# Mutating a minibinder against an RNA polymerase alpha domain

The target was an RNA polymerase alpha subunit C-terminal domain-containing protein from Macrococcus.

Target sequence: MKLEHVSNTLLKQVNKMELPKISKPALRALGSINVKTLEDVTKYSEAELLALHGFGPKAIRILKEVMEEQGLKFKEE

Starting binder: SNLTKEEKLELLQELIDAFENNVHGFDPKMQSIMDVTIELHQRIYNGEDTEEEVEIDMEDILENLEWYFKNKGDKFPEIKKRMLKIKKAMQ

Here is the predicted structure of the unmutated complex.
């Protein structure tokens, strides 16, 4: 049982967890709380993200759409 | 959009002027949009971004302003006027 057994399917799943294209201020805001993947986004509610400087409703709409495609949800308010 | 660099800078400068002339009190959401707009203007002036990156960020600003006016009321008509001018110019 070795690390080399990580399947191409698992690697493809990791790539599907990439953040979508959003504005530079929105990316910087997510970076400030160490959010680098869609899974990381699930640690936060919509309200918590909207409170970040530079992060706005367009970024929420984009994230929500992509997250729904992957079966992910924001944290509960 | 088919806007030149100079046209983008002029439109964004007009919007920045509207922010500075009208936003005086505590309004963290509008302050955030203003700061983002000033930063984008600087990056365009300095040639730091690709055309695609600039377009994404300009659309972000417009949608966040539309959200503001829908949800927080029409407190800043000169800012709304500049938003609509930019929106039309980008069509």
């Amino acid at each position: 049982m070795k690390l080399e057994h990580v399947s191409n399917t698992l690697l493809k799943q990791v790539n599907k967890m990439e953040l979508p294209k959003i504005s530079k201020p929105a990316l910087r805001a997510l970076g400030s709380i160490n959010v680098k993947t869609l899974e990381d986004v699930t640690k936060y509610s919509e309200a918590e993200l909207l409170a970040l400087h530079g992060f706005g409703p367009k970024a929420i709409r984009i994230l929500k759409e992509v997250m729904e495609e992957q079966g992910l949800k924001f944290k509960e308010e | 959009s088919n806007l030149t660099k100079e046209e983008k800078l002029e439109l964004l400068q007009e919007l920045i002027d509207a922010f500075e002339n009208n936003v005086h009190g505590f309004d963290p959401k509008m302050q955030s949009i203003m700061d983002v707009t000033i930063e984008l203007h600087q990056r365009i002036y300095n040639g730091e971004d690709t055309e695609e990156e600039v377009e994404i960020d300009m659309e972000d600003i417009l949608e966040n302003l539309e959200w503001y006016f829908k949800n927080k009321g029409d407190k800043f008509p000169e800012i709304k006027k500049r938003m609509l001018k930019i929106k039309k110019a980008m069509q």

Nothing here was measured experimentally; all structures and binding effects are computational predictions.

## Mutant 1

With p.Arg43Met, p.Asp49Phe and p.Glu52Tyr, the binder was predicted to bind much worse than the starting design, and could not be placed reliably. Its loop residue Asp49 had formed a salt bridge with target Lys24, and helix 3's Glu52 another with target Lys21. Losing both probably outweighed any relief from removing Arg43's positive charge near target Lys24.

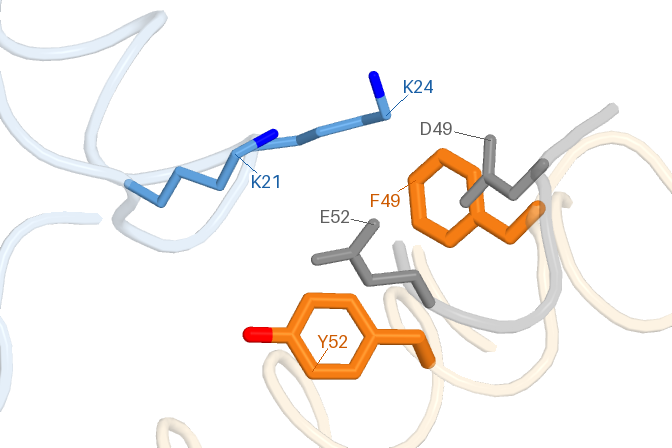
Mutations p.Asp49Phe and p.Glu52Tyr beside target Lys21 and Lys24, with old side chains gray, new ones orange and target residues blue. Dashes in these pictures mark polar contacts in a single prediction; a bond that most other predictions lack is treated as absent in the text.

## Mutant 2

Combining p.Lys29His, p.Asp35Glu and p.Glu63Leu made predicted binding much worse and left the pose uncertain. In helix 2, binder Lys29 had grazed the target and Asp35 had hydrogen-bonded to target His53. In helix 3, Glu63 had paired with target Arg61, a salt bridge leucine cannot make.

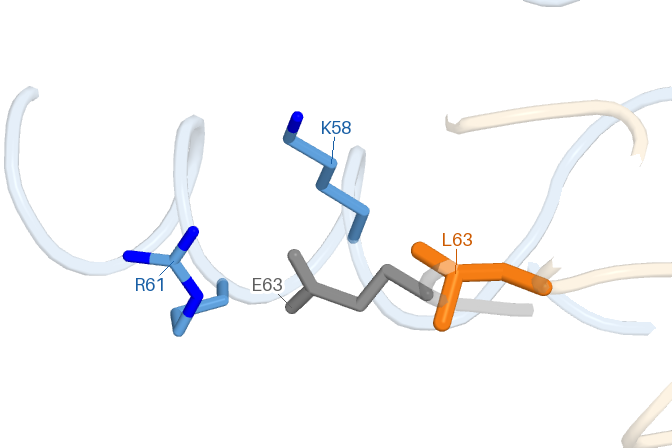
Mutation p.Glu63Leu with target Lys58 and Arg61.

## Mutant 3

The mutant carrying p.Asp49Gln, p.Asp60Ser and p.Asn64Ile was predicted to bind much worse, with no dependable pose. Glutamine removed a charge facing target Lys24. On binder helix 3, serine may have been too short to reproduce Asp60's hydrogen bond to target Ser23, while branched isoleucine replaced an asparagine resting against target Pro57.

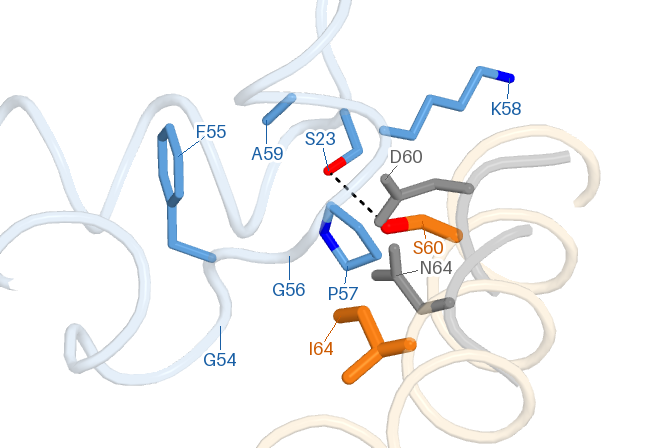
Mutations p.Asn64Ile and p.Asp60Ser with target Ser23 and Gly54 through Ala59.

## Mutant 4

After p.Ser32Asn, p.Glu39Met and p.Glu59Trp, predicted binding was much worse and no convincing arrangement emerged. Ser32, in binder helix 2, had hydrogen-bonded to target Gly54's backbone. Binder Glu39 and Glu59 had paired with target Arg28 and Lys58, respectively, and their hydrophobic replacements offered no complementary charge.

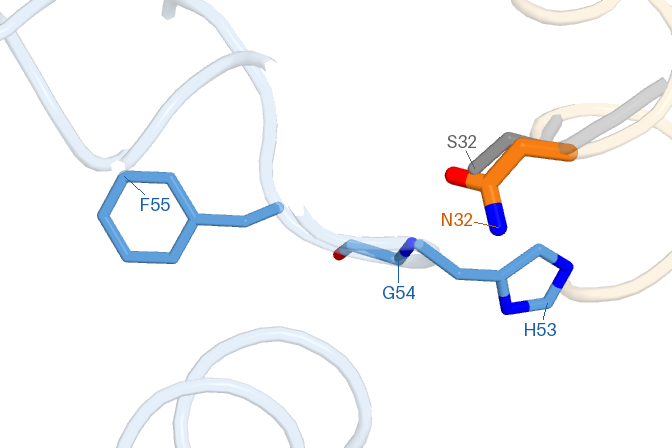
Mutation p.Ser32Asn laid onto the earlier pose, beside target His53, Gly54 and Phe55.

## Mutant 5

Mutations p.Arg43Lys, p.Asp57Leu and p.Glu63Gln produced a design predicted to bind much worse, its placement unresolved. Binder Asp57, in helix 3, had hydrogen-bonded to target Lys24's backbone, which a leucine side chain cannot do. Glutamine gave up the charge facing target Arg61, while position 43 stayed positive.

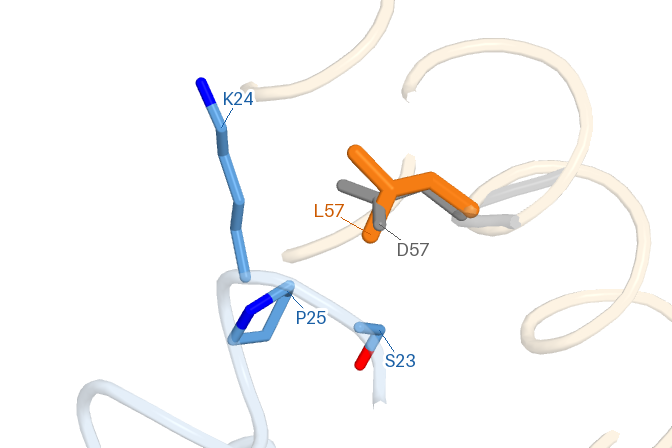
Mutation p.Asp57Leu laid onto the earlier pose, beside target Ser23, Lys24 and Pro25.

## Mutant 6

With p.Met34His, p.Lys70Glu and p.Lys72Tyr, the binder was predicted to bind much better and became the running best, carrying all three forward. None of these positions, in helices 2 and 3, consistently touched the target before or after. Binder Ser32 gained packing against target His53, but contacts explained little. Making the binder more negative may have suited the positively charged site.

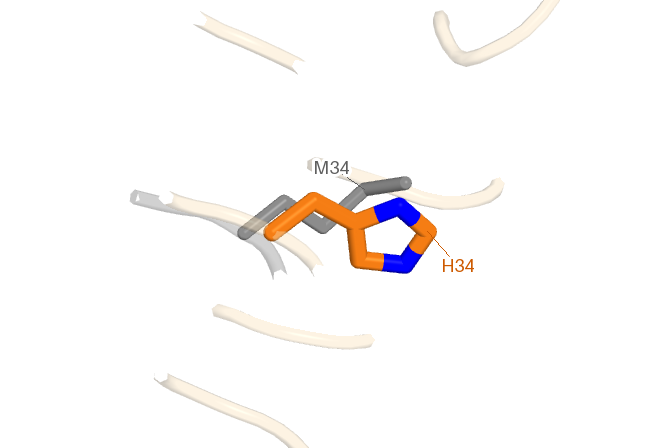
Mutation p.Met34His, with no target residue near enough to draw.

## Mutant 7

Introducing p.Asp49Trp, p.Glu53Trp and p.Ile56Phe left predicted binding much worse than the running best's. Both tryptophans touched target lysines, and binder Phe56 kept isoleucine's packing while also reaching target Ile62. However, the salt bridges from binder Asp49 and Glu53 to target Lys24 disappeared, suggesting that aromatic bulk was a poor substitute for charge pairing.

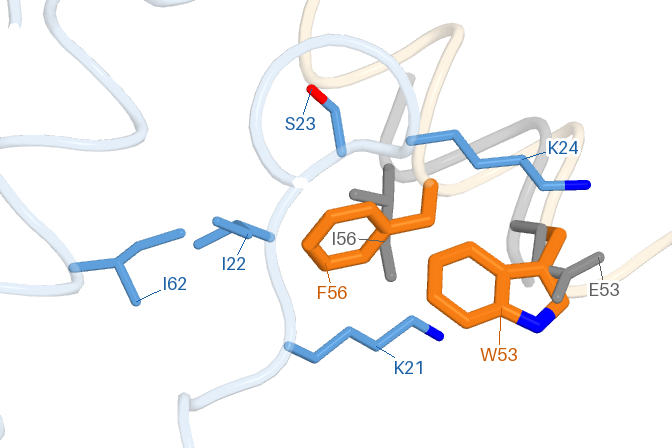
Mutations p.Ile56Phe and p.Glu53Trp with target Lys21 through Lys24 and Ile62.

## Mutant 8

The mutant carrying p.Tyr45Phe, p.Asn64Ser and p.Arg82Gln was predicted to bind better, so all three joined the running best. Binder positions 45 (helix 2) and 82 (helix 4) made no lasting target contact in either form. Binder Asn64 had brushed target Gly56, Pro57 and Lys58; serine brushed only the first two. A smaller residue may have fitted more comfortably, but its effect was not isolated.

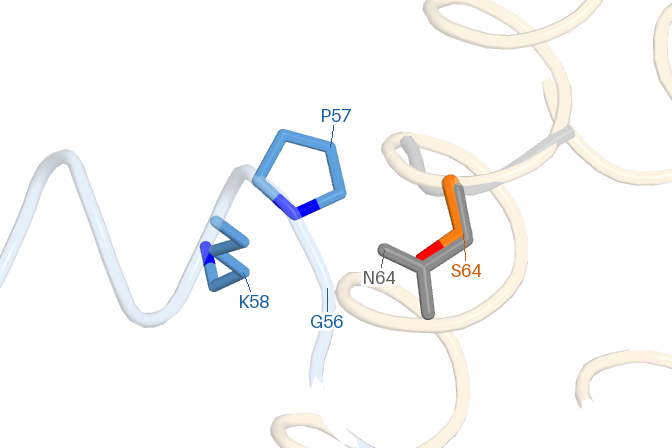
Mutation p.Asn64Ser with target Gly56, Pro57 and Lys58.

## Mutant 9

Together, p.Ile56Leu, p.Glu63Asp and p.Ser64Leu made predicted binding much worse. Binder Leu56 added packing against target Lys58, and Asp63 hydrogen-bonded to that lysine's backbone while keeping the bridge to target Arg61. Leu64 skimmed the target's Gly54 to Pro57 stretch. These retained and added contacts did not explain the decline.

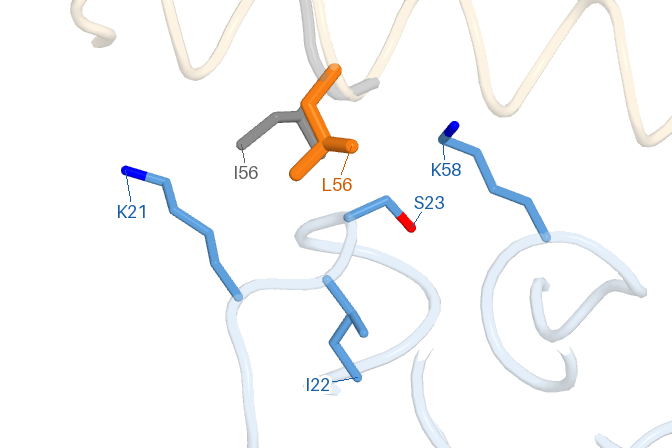
Mutation p.Ile56Leu with target Lys21, Ile22, Ser23 and Lys58.

## Mutant 10

A design with p.Ser32Asp, p.Asp35Glu and p.Glu63Asp was predicted to bind worse. The hydrogen bond to target His53 passed from binder position 35 to Asp32, while Asp63 again bonded to target Lys58's backbone and paired with target Arg61. Glutamate's extra carbon may have spoiled the geometry at 35, though any of the three could have contributed.

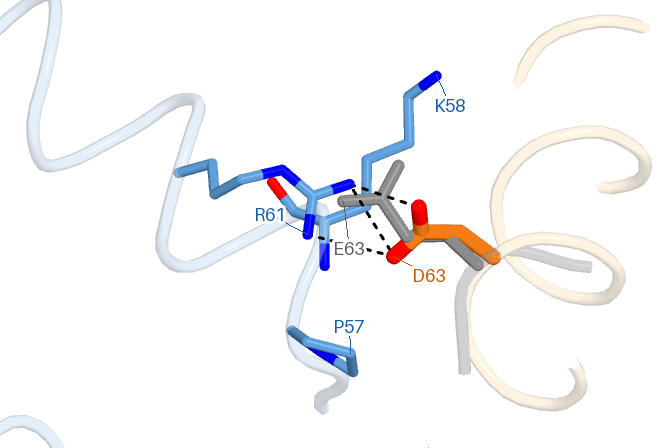
Mutation p.Glu63Asp with target Pro57, Lys58 and Arg61.

## Mutant 11

Following p.Glu52Gln, p.Ile56Met and p.Glu63Leu, the design was predicted to bind much worse. Methionine kept isoleucine's packing partners, but neutralizing binder positions 52 and 63 broke their bridges to target Lys21 and Arg61. Binder Asp57 also lost its hydrogen bond to the target backbone. New contacts, including a bridge from binder Glu53 to target Lys21, apparently could not compensate.

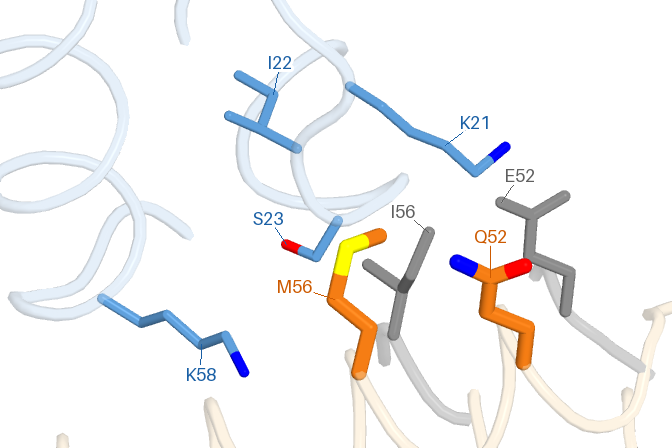
Mutations p.Ile56Met and p.Glu52Gln with target Lys21, Ile22, Ser23 and Lys58.

## Mutant 12

Mutations p.His34Phe, p.Phe45Lys and p.Ser64Asn gave much worse predicted binding. Binder positions 34 and 45 still lacked persistent target contacts, and restoring Asn64 merely restored a glancing touch on target Lys58. So small a contact change left the large drop unexplained.

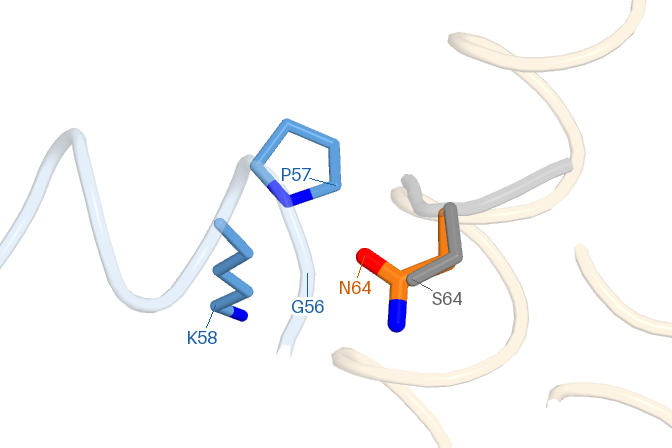
Mutation p.Ser64Asn with target Gly56, Pro57 and Lys58.

## Mutant 13

With p.Ser32Asp, p.Glu52Lys and p.Ser64Phe, the binder was predicted to bind much worse. Its Asp32 preserved serine's contacts, and Phe64 settled against target Gly56 and Pro57. However, binder positions 52 and 56 both let go of target Lys21, plausibly because the charge reversal at 52 turned attraction into repulsion.

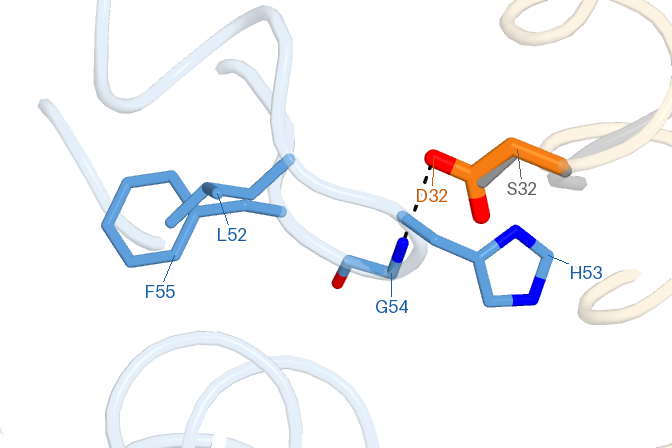
Mutation p.Ser32Asp with target Leu52 through Phe55.

## Mutant 14

Combining p.Glu53Asp, p.Asp57Leu and p.Glu59Arg in helix 3 yielded much worse predicted binding and no trustworthy pose. The mutations shortened an acid paired with target Lys24, removed the group bonded to that lysine's backbone, and made target Lys58's partner positive. Each could have weakened the interface.

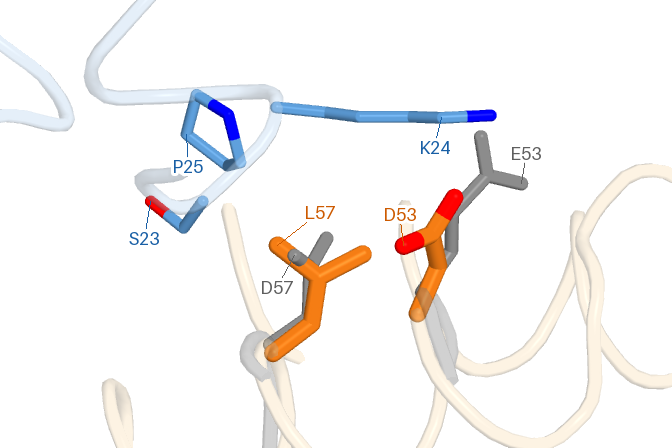
Mutations p.Asp57Leu and p.Glu53Asp laid onto the earlier pose, beside target Ser23, Lys24 and Pro25.

## Mutant 15

The p.Asp35Glu, p.Glu39Gln and p.Asp57Ala mutant was predicted to bind much worse, and its position remained unclear. The acid facing target His53 grew longer, while glutamine offered target Arg28 glutamate's shape without its charge. Alanine, like leucine earlier, lacked a side-chain acceptor for target Lys24's backbone, suggesting that hydrogen bond mattered.

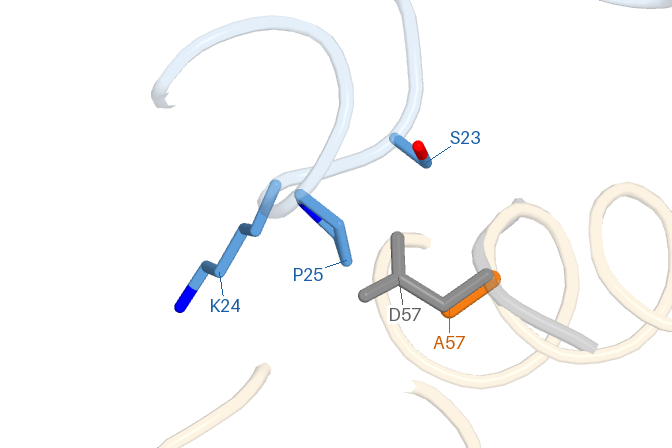
Mutation p.Asp57Ala laid onto the earlier pose, beside target Ser23, Lys24 and Pro25.

## Mutant 16

After p.Ser32Asn, p.Asp35Asn and p.Asp60Thr, predicted binding was much worse, without a settled pose. The original binder residues had hydrogen-bonded to target Gly54, His53 and Ser23, respectively. All three replacements can form hydrogen bonds too, so reach, shape or charge probably mattered beyond polarity alone.

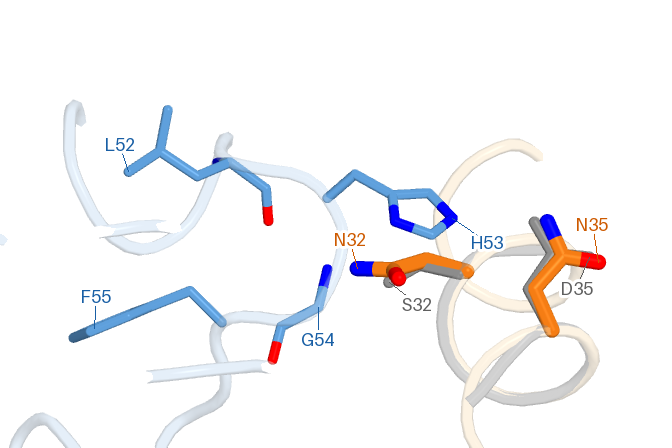
Mutations p.Ser32Asn and p.Asp35Asn laid onto the earlier pose, beside target Leu52 through Phe55.

## Mutant 17

Carrying p.Glu39Asp, p.Asp49Lys and p.Ser64Gln, the binder was predicted to bind much worse and could not be positioned with confidence. Its shorter Asp39 may have struggled to reach target Arg28, and Lys49 probably repelled target Lys24. Glutamine added bulk where serine had only grazed target Gly56 and Pro57.

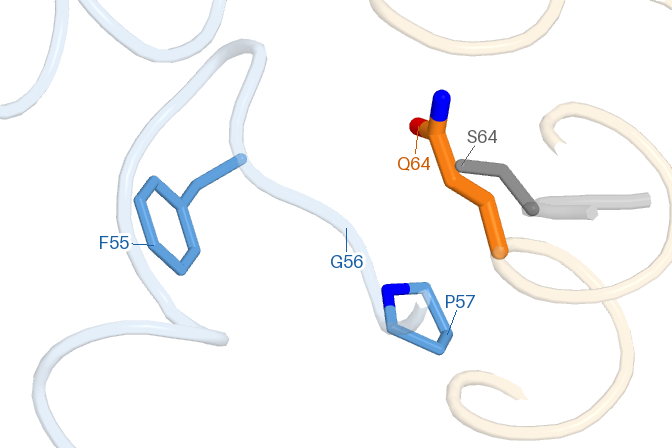
Mutation p.Ser64Gln with target Phe55, Gly56 and Pro57.

## Mutant 18

Mutations p.Glu48Asn, p.Asp49Pro and p.Glu63Arg led to much worse predicted binding and an ill-defined complex. The binder's loop lost two acids near target Lys24, one glancing and one salt-bridged, and proline may have reshaped it. Arg63 placed positive charge where glutamate had attracted target Arg61.

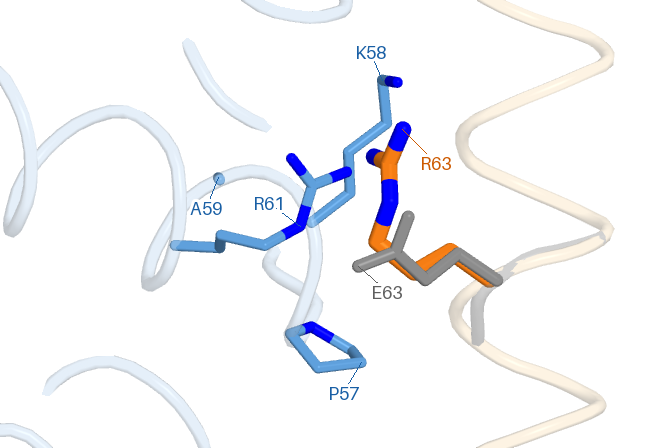
Mutation p.Glu63Arg laid onto the earlier pose, beside target Pro57, Lys58, Ala59 and Arg61.

## What this target wants

Mutant 8 was the overall best, with a confidently modelled interface, and was predicted to bind much better than the start. It carried p.Met34His, p.Tyr45Phe, p.Asn64Ser, p.Lys70Glu, p.Lys72Tyr and p.Arg82Gln.

Final binder: SNLTKEEKLELLQELIDAFENNVHGFDPKMQSIHDVTIELHQRIFNGEDTEEEVEIDMEDILESLEWYFENYGDKFPEIKKQMLKIKKAMQ

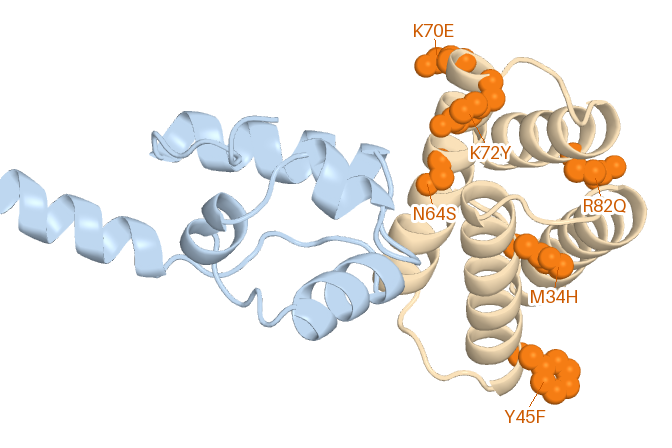
The final complex, with the target pale blue, the binder pale orange and side chains differing from the start as orange spheres.

The predictions favored acids opposite the target's positive charges: binder Glu39 for target Arg28, Asp49 and Glu53 for target Lys24, Glu52 for target Lys21, Glu59 for target Lys58, and Glu63 for target Arg61.

They also favored short hydrogen-bonding side chains, with binder Ser32 and Asp57 engaging the target backbone, Asp35 meeting target His53, and Asp60 meeting target Ser23. Binder Lys29 added a bond to target Phe55's backbone. Hydrophobic packing came from binder Val36 against target Pro25, Ile56 along target Lys21 to Ser23, and Trp67 against target Pro57.

Because mutations came in threes, individual preferences remain inferences. Still, the predictions disfavored combinations that neutralized, reversed or resized the interface acids, replaced Ser32 or Ile56, or enlarged Ser64. They favored preserving the charged and hydrogen-bonded network while changing positions at its edge or beyond it, and both improvements made the binder more negative.